The target is a hemerythrin-like metal-binding protein.

Target sequence: MALMVWNDKFSVGVKELDDHHKKLVALVNELHDAMKVGKTKEIMDDIIARLTDYTKFHFLAEEKYMVKYSYPQYTQHKLEHDKFTEKVLQFQKDLKDGKFAISMEIMTFLKDWLINHISGSDKKYGPFFNEHGLK

Starting nanobody, numbered sequentially along the chain: QVQLVESGGGLVQAGGSLRLSCAASGYIDGIDFMGWFRQAPGKEREGVAAMNDDLEISLYADSVKGRFTISRDKGKNTVYLQMDSLKPEDTATYYCAALRSRNYYEATYQWGQGTQVTVSS

Predicted complex (target, then binder):
């Protein structure tokens, strides 16, 4: 059973960004499934690296549109992105120590952060982007 | 907040078994993982086993894999650690832990008071 199931209520009203969010959900589910079956640390590290890379790509896409259209809450939104990135980099550093608990902490953080960011902060930009012709 | 109460520790001979229990009460919503850590004298606290809320993930330290089994009874909000084939190096204070997200950026542990497990050779 997937940990996170995409629901149309998560849509932000912009197809490109919805597609990014679906991919992020899929990557978190991939990590969950790898933990469920006990995949090796190397496989877990690879999934986390791919998730991190895709998240950076996704954040740049959002921020590009926010700058292009002068989104009023850009600074606050970017702060959330920067805090996520800082946290994930710290997790990756701690993972090299091989600590048992980091896998739990990463999963808990990713699940909770992603759902709340998409459903909260990302939802706020949808009407604004739509007004500027981005759908 | 959540309160975690451990039981089941004791003295056992090498090769023996113990079953630890941890009952959770209070605010249990939002707990993503429950499990066990241990700390031997002079050593850092280390993770032993944990199980997530949907009961699909069981995690074990390499040193206990195949010997320890974690399980949960969601109706009683209780996590168990069945410890078989115990070795003297398993001697430690065992702490129940619950991990939850605090504010989307932080995962925090809630800890029990600990229960002593002593394995004599």
């Amino acid at each position: 059973m997937a940990l996170m199931v995409w629901n149309d209520k998560f849509s932000v009203g912009v197809k490109e960004l919805d597609d990014h969010h679906k991919k992020l959900v899929a990557l978190v589910n991939e990590l969950h499934d790898a933990m469920k079956v006990g995949k090796t640390k190397e496989i877990m590290d690879d999934i986390i690296a791919r998730l991190t890379d895709y998240t950076k790509f996704h954040f740049l896409a959002e921020e590009k549109y926010m700058v292009k259209y002068s989104y009023p809450q850009y600074t606050q939104h970017k702060l959330e992105h920067d805090k996520f990135t800082e946290k994930v980099l710290q997790f990756q550093k701690d993972l090299k120590d091989g600590k048992f608990a980091i896998s739990m902490e990463i999963m808990t953080f990713l699940k909770d952060w992603l759902i709340n960011h998409i459903s909260g902060s990302d939802k706020k930009y949808g009407p604004f982007f739509n007004e500027h012709g981005l759908k | 907040q959540v309160q975690l109460v451990e039981s089941g520790g004791g003295l056992v001979q090498a090769g023996g078994s113990l079953r630890l229990s941890c009952a959770a009460s209070g605010y249990i919503d939002g707990i993503d993982f429950m499990g066990w850590f241990r700390q031997a004298p002079g050593k850092e606290r280390e993770g032993v086993a944990a199980m997530n809320d949907d009961l699909e993930i069981s995690l074990y330290a390499d040193s206990v894999k195949g010997r320890f089994t974690i399980s949960r009874d969601k109706g009683k909000n209780t996590v168990y650690l069945q410890m078989d084939s115990l070795k003297p190096e398993d001697t430690a204070t065992y702490y129940c832990a619950a991990l939850r997200s605090r504010n989307y950026y932080e995962a925090t542990y809630q800890w029990g008071q600990g229960t002593q497990v002593t394995v004599s050779s």

All structures and binding effects here are model predictions, and experiments could show otherwise.

Round 1 changes the binder's Ile57 to Thr and Tyr104 to Thr, and the variant is predicted to bind far worse than the starting design. Ile57, in CDR2, lies against the target's His32, Met35 and Lys36. Tyr104, in CDR3, touches the target's Asp112 and Trp113 and hydrogen-bonds to its Asn116. The variant has no reliable pose, perhaps because small, polar threonines cannot cover these surfaces.

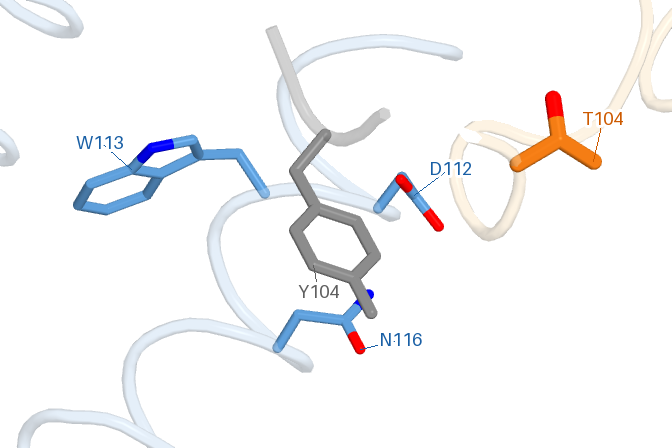
Tyr104 to Thr, overlaid on the earlier pose near target Asp112, Trp113 and Asn116, with the old side chain gray, the new one orange and target residues blue. Here and below, any dashes link polar atoms that lie close in one sampled model; the description keeps to bonds found in a majority of the models.

Round 2 substitutes Leu59 to Trp and Tyr105 to Lys, which is predicted to make the binder bind far worse. Leu59, in CDR2, rests on the target's nonpolar Met35, Phe100 and Met104, and Tyr105, in CDR3, on its Lys83 and Trp113. No dependable pose emerges. Tryptophan may be too bulky, or the new lysine may be repelled by Lys83.

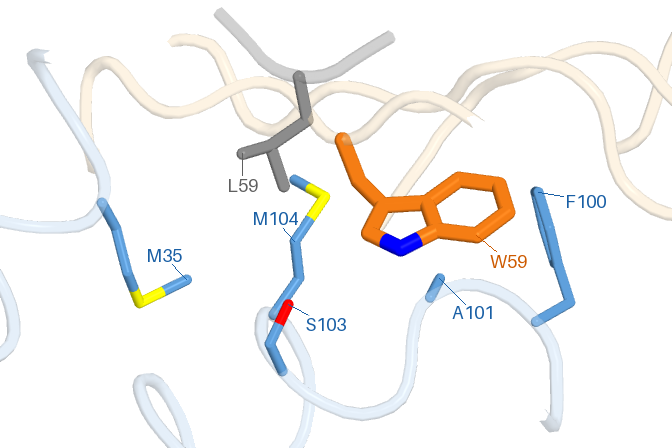
Leu59 to Trp, near target Met35, Phe100 and Met104.

Round 3 brings Tyr104 to Leu and Tyr105 to Phe, and the modelled complex is about equally stable. Leu104 gives up the target's Trp113 and Asn116, keeping Asp112 and adding Phe109. Phe105 retains the target's Lys83 and Trp113 and adds Lys87 and Phe109. The new packing may offset the lost hydrogen bond. The starting design remains the incumbent.

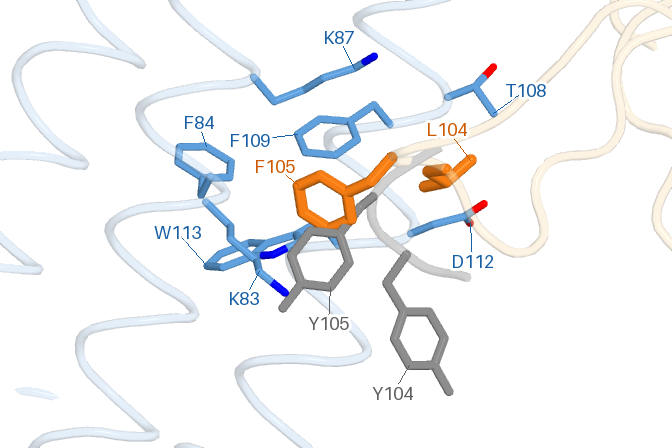
Tyr104 to Leu and Tyr105 to Phe, near target Lys83, Phe109, Asp112 and Trp113.

Round 4 makes Asp32 to Arg and Ser58 to Thr, a pair expected to benefit binding. In CDR1, Arg32 keeps the old contact with the target's Thr108 and adds a salt bridge to its Asp112. Position 58 has no lasting contact either way. Placing a positive charge near the target's acid is the likelier explanation, though it is not tested alone. Both substitutions enter the incumbent.

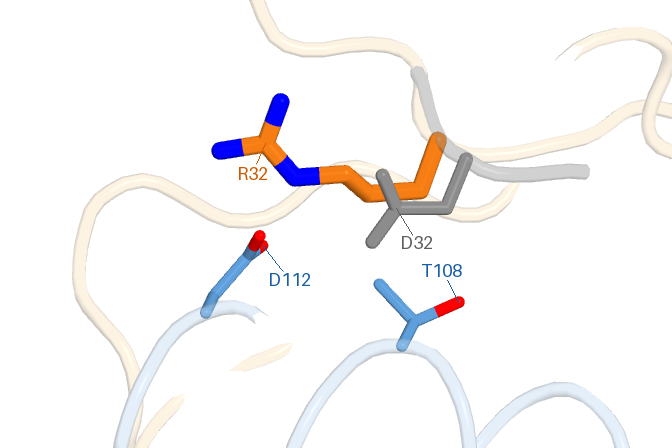
Asp32 to Arg, with the old binder overlaid on the new pose, near target Thr108 and Asp112.

Round 5 applies Ile57 to Leu and Tyr105 to Asp, together predicted to be roughly neutral. The incumbent's Ile57 touches the target's Met35 and Met104, whereas Leu57 reaches His32, Met35, Lys36 and Met107. Tyr105 now lies on the target's Lys83, Phe109 and Trp113, with a hydrogen bond to Trp113 and a backbone one to Lys87. Asp105 only grazes that patch. A gain and a loss may cancel, and neither substitution is kept.

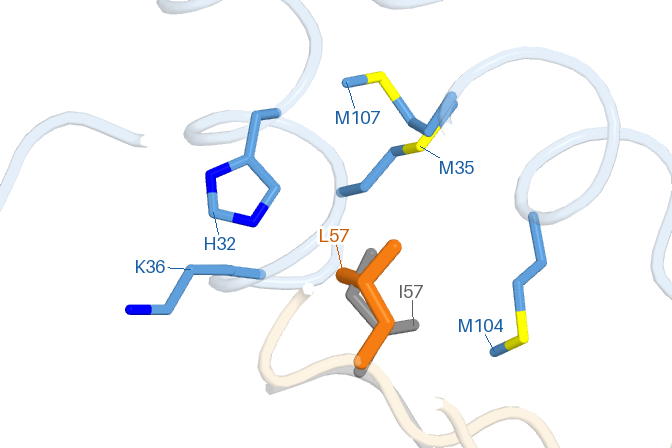
Ile57 to Leu, near target His32, Met35, Lys36 and Met107.

Round 6 changes Leu59 to Tyr and Tyr105 to Leu, and the result is expected to bind far worse than the incumbent. Leu59 sits against the target's Ala101 and Met104, but the variant cannot be placed with any certainty. As in round 2, a large aromatic at 59 may crowd this surface, although both rounds also remove Tyr105.

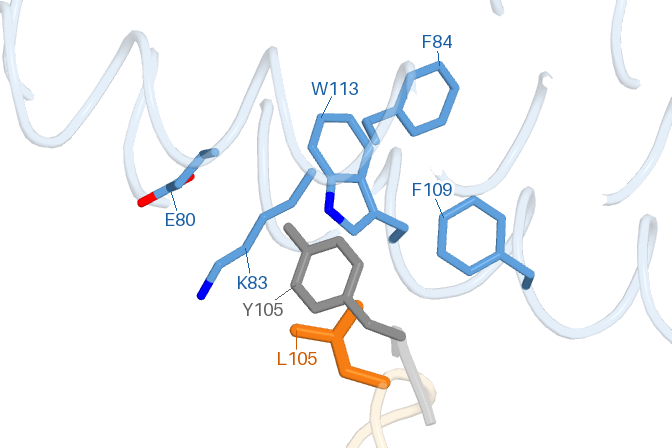
Tyr105 to Leu, near target Lys83, Phe109 and Trp113.

Round 7 pairs Leu55 to Glu with Tyr105 to Leu, leaving predicted binding about the same. Leu55, in CDR2, touches the target's Leu3 and Met107 and makes a backbone hydrogen bond to its His32, while Glu55 holds no consistent contact. Leu105 still meets the target's Lys83 and Trp113. Its tolerance here points to Tyr59 as the trouble in round 6. The incumbent stays.

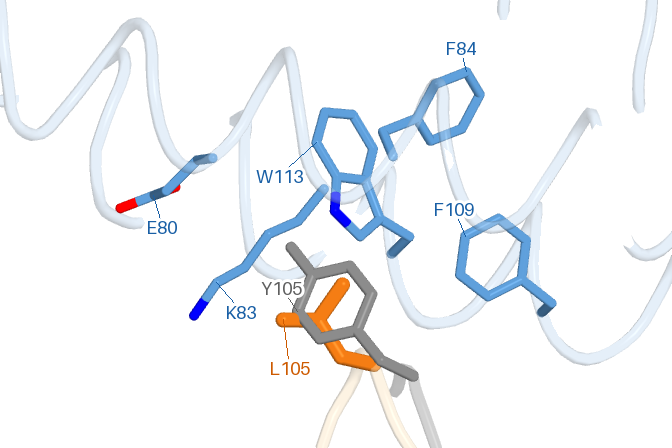
Tyr105 to Leu, near target Glu80, Lys83 and Trp113.

Round 8 brings Phe33 to Leu and Tyr105 to Val, and the computed complex is less stable. Phe33, in CDR1, spans the target's Ala101, Met104 and Glu105, but Leu33 reaches only Met104. Val105 merely brushes the target's Lys87 and Phe109. Since other variants tolerate reduced contact at 105, the missing ring at 33 is the likelier cost.

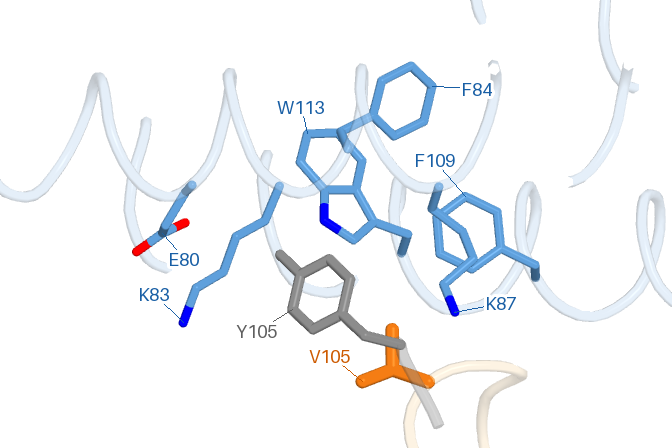
Tyr105 to Val, near target Lys83, Lys87, Phe109 and Trp113.

Round 9 makes Gly30 to Ser and Ile57 to Leu, which is beneficial for predicted binding. Position 30, in CDR1, stays clear of the target. Leu57 again spreads across the target's His32, Met35, Lys36 and Met107, and the binder's Asn52 gains a hydrogen bond to the target's Thr108. Leucine's branching may fit better, with Asp105 masking that in round 5, but Ser30 could contribute indirectly. Both substitutions are carried forward.

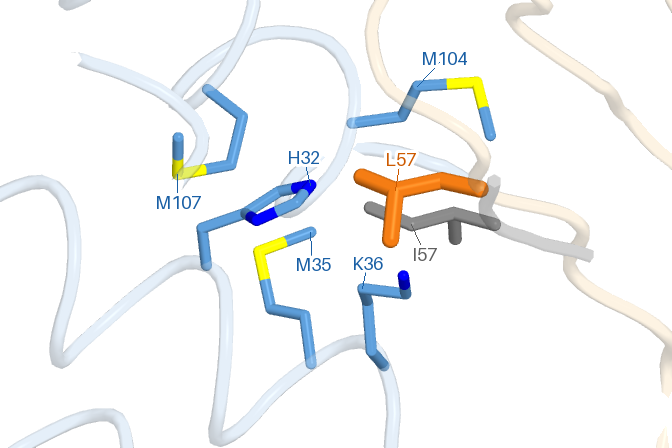
Ile57 to Leu, near target His32, Met35, Met104 and Met107.

Round 10 applies Phe33 to Tyr and Glu56 to Tyr, predicted to be detrimental to binding. Tyr33 keeps the target's Met104 and Glu105 but loses Ala101. In CDR2, Tyr56 trades a salt bridge with the target's Lys36 for contact with its Met1. Either the lost charge pair or the added hydroxyl at 33 could be responsible.

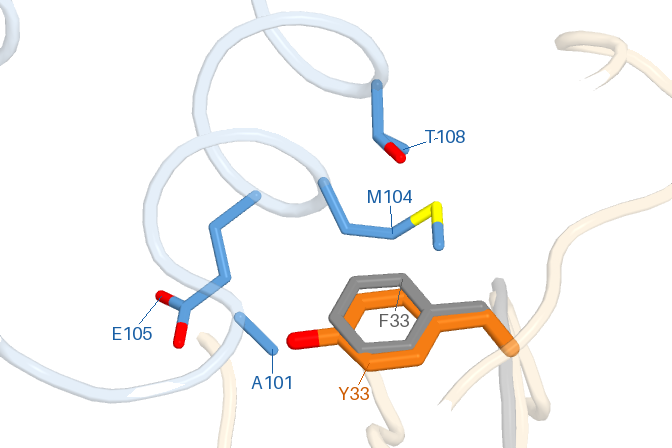
Phe33 to Tyr, near target Ala101, Met104 and Glu105.

Round 11 changes Asn52 to Ser and Tyr105 to Phe, and the variant is predicted to bind much like the incumbent. In CDR2, the shorter Ser52 loses the hydrogen bond to the target's Thr108 and scarcely reaches its Met104. Phe105 preserves the packing on the target's Lys83, Phe109 and Trp113 without tyrosine's hydrogen bonds. These bonds appear dispensable, but the incumbent is unchanged.

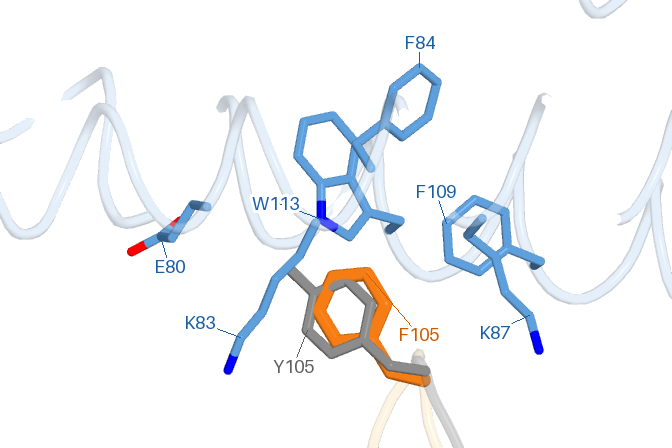
Tyr105 to Phe, near target Lys83, Phe109 and Trp113.

Round 12 substitutes Leu57 to Trp and Leu59 to Phe, which is expected to make the binder bind far worse. Trp57 adds the target's Ser103 and Met104 to leucine's contacts, while Phe59 leaves its Ala101 and Met104 for Phe100. The binder's Glu56 loses its salt bridge, and its Leu55 loses the target's Thr108 and Lys111. The two rings may push CDR2 out of position, so wider contact need not mean better fit.

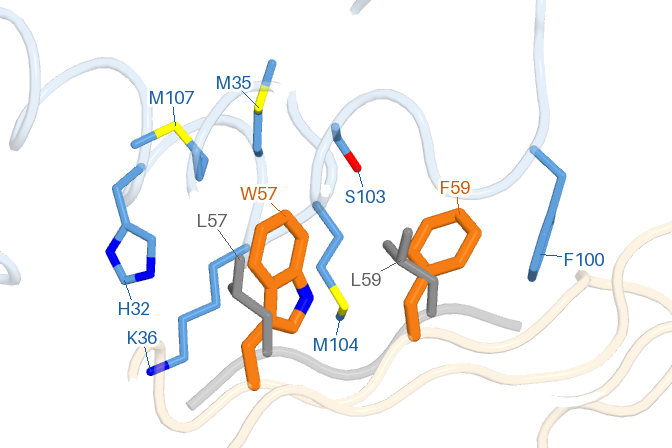
Leu57 to Trp and Leu59 to Phe, near target Met35, Lys36, Phe100 and Met104.

Round 13 brings Arg32 to Tyr and Tyr109 to Phe, and the modelled complex is far less stable. Tyr32 replaces the salt bridge to the target's Asp112 with a hydrogen bond. Phe109, in the binder's CDR3, lacks the hydroxyl that bonded to the target's Glu105 and shifts onto its Ala101 and Met104. Loosening the hold on both target acids plausibly explains the drop, though their shares are unknown.

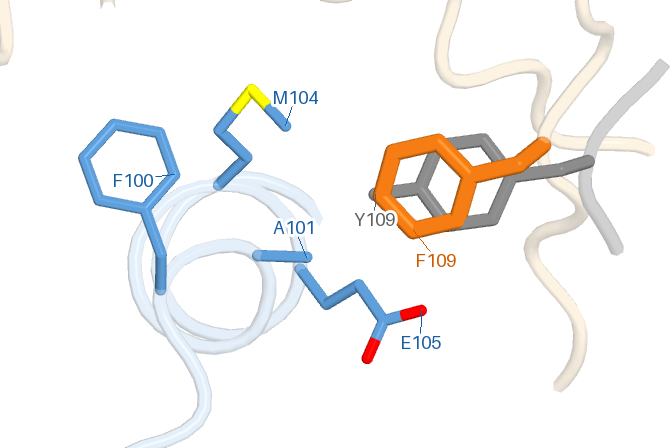
Tyr109 to Phe, near target Ala101, Met104 and Glu105.

Round 14 makes Asn52 to Ser and Leu99 to Tyr, a pair computed to benefit binding. Ser52 again gives up the target's Thr108, while the binder's Ala50 gains the target's Phe100 and its Leu57 gains Met104. In CDR3, Tyr99 touches the target's Glu105 just as leucine does. Round 11 shows similar shifts without a gain, which hints at Tyr99, but the contacts do not explain why. Both substitutions join the incumbent.

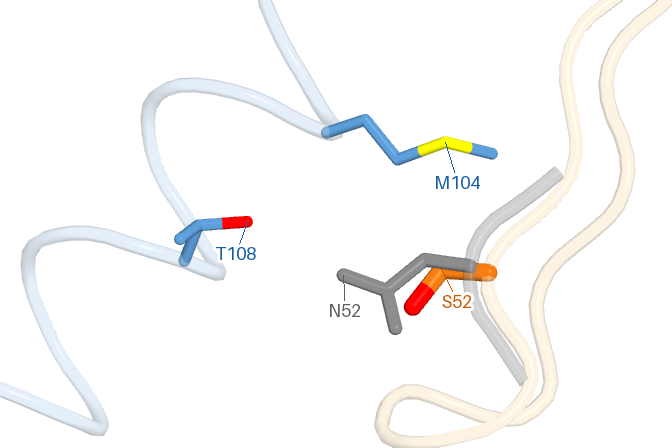
Asn52 to Ser, near target Met104 and Thr108.

Round 15 applies Ala50 to Gly and Tyr104 to His, predicted to harm binding. Without alanine's methyl, this CDR2 position hardly meets the target's Phe100 and Met104. His104 keeps the target's Trp113 and the bond to Asn116 but loses Phe109 and Asp112. Thinner packing at both sites may outweigh a new salt bridge from the binder's Asp54 to the target's Lys111.

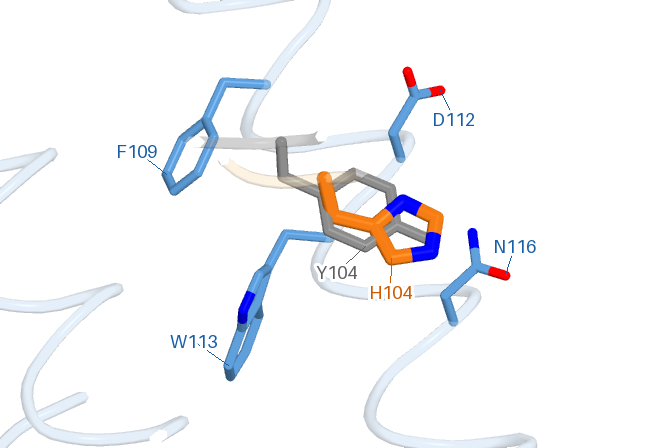
Tyr104 to His, near target Phe109, Asp112, Trp113 and Asn116.

Round 16 changes Phe33 to Leu and Tyr99 to Phe, and the variant is predicted to bind worse than the incumbent. Leu33 again loses the target's Ala101 and Glu105, while Phe99 keeps contact with Glu105. The echo of round 8 implicates position 33, although the hydroxyl at 99 may also matter.

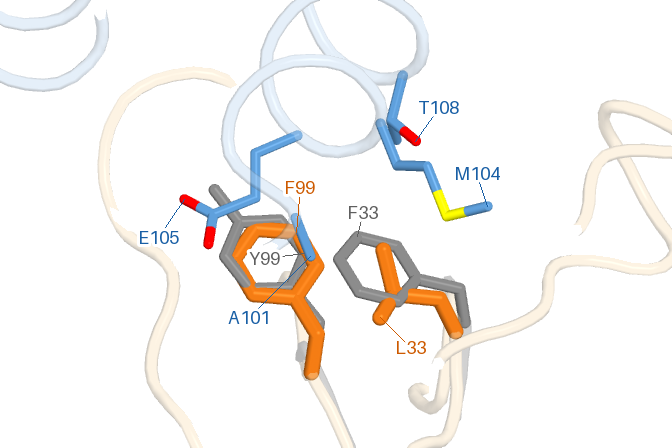
Phe33 to Leu and Tyr99 to Phe, near target Ala101, Met104 and Glu105.

The best design comes from round 14 and carries Gly30 to Ser, Asp32 to Arg, Asn52 to Ser, Ile57 to Leu, Ser58 to Thr and Leu99 to Tyr. It has a confidently modelled interface and is predicted to bind far better than the start.

Final sequence: QVQLVESGGGLVQAGGSLRLSCAASGYIDSIRFMGWFRQAPGKEREGVAAMSDDLELTLYADSVKGRFTISRDKGKNTVYLQMDSLKPEDTATYYCAAYRSRNYYEATYQWGQGTQVTVSS

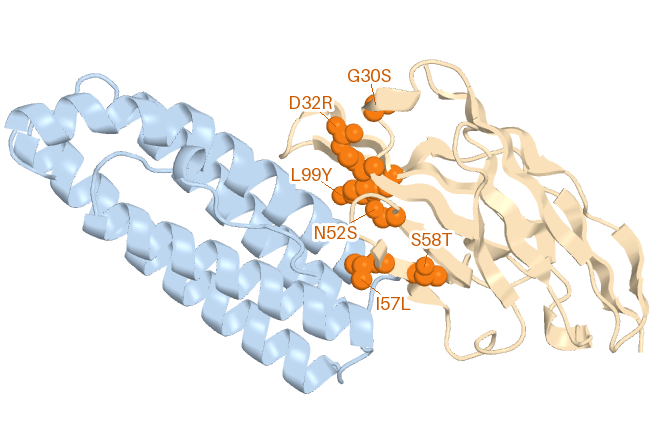
The whole final complex, with the target pale blue, the binder pale orange and side chains that differ from the start as orange spheres.

Against this target, the predictions favor close nonpolar packing around its Met35, Phe100, Ala101 and Met104, supplied by the binder's Phe33, Ala50, Leu57 and Leu59 and by framework Phe37. They also favor complementary partners for the target's charges: binder Arg32 for Asp112, Glu56 for Lys36, and the Tyr109 hydroxyl for Glu105, with Tyr99 packed alongside.

Near the target's Phe109 and Trp113, the binder's position 104 seems to suit a sizeable side chain such as tyrosine or leucine, while 105 is more forgiving. Binder positions 52 and 55 also appear tolerant. Because substitutions come in pairs, these preferences are inferences. The predictions argue against aromatic bulk at 57 and 59, shrinking 33 or 50, small polar residues at 57 and 104, and giving up the salt bridges.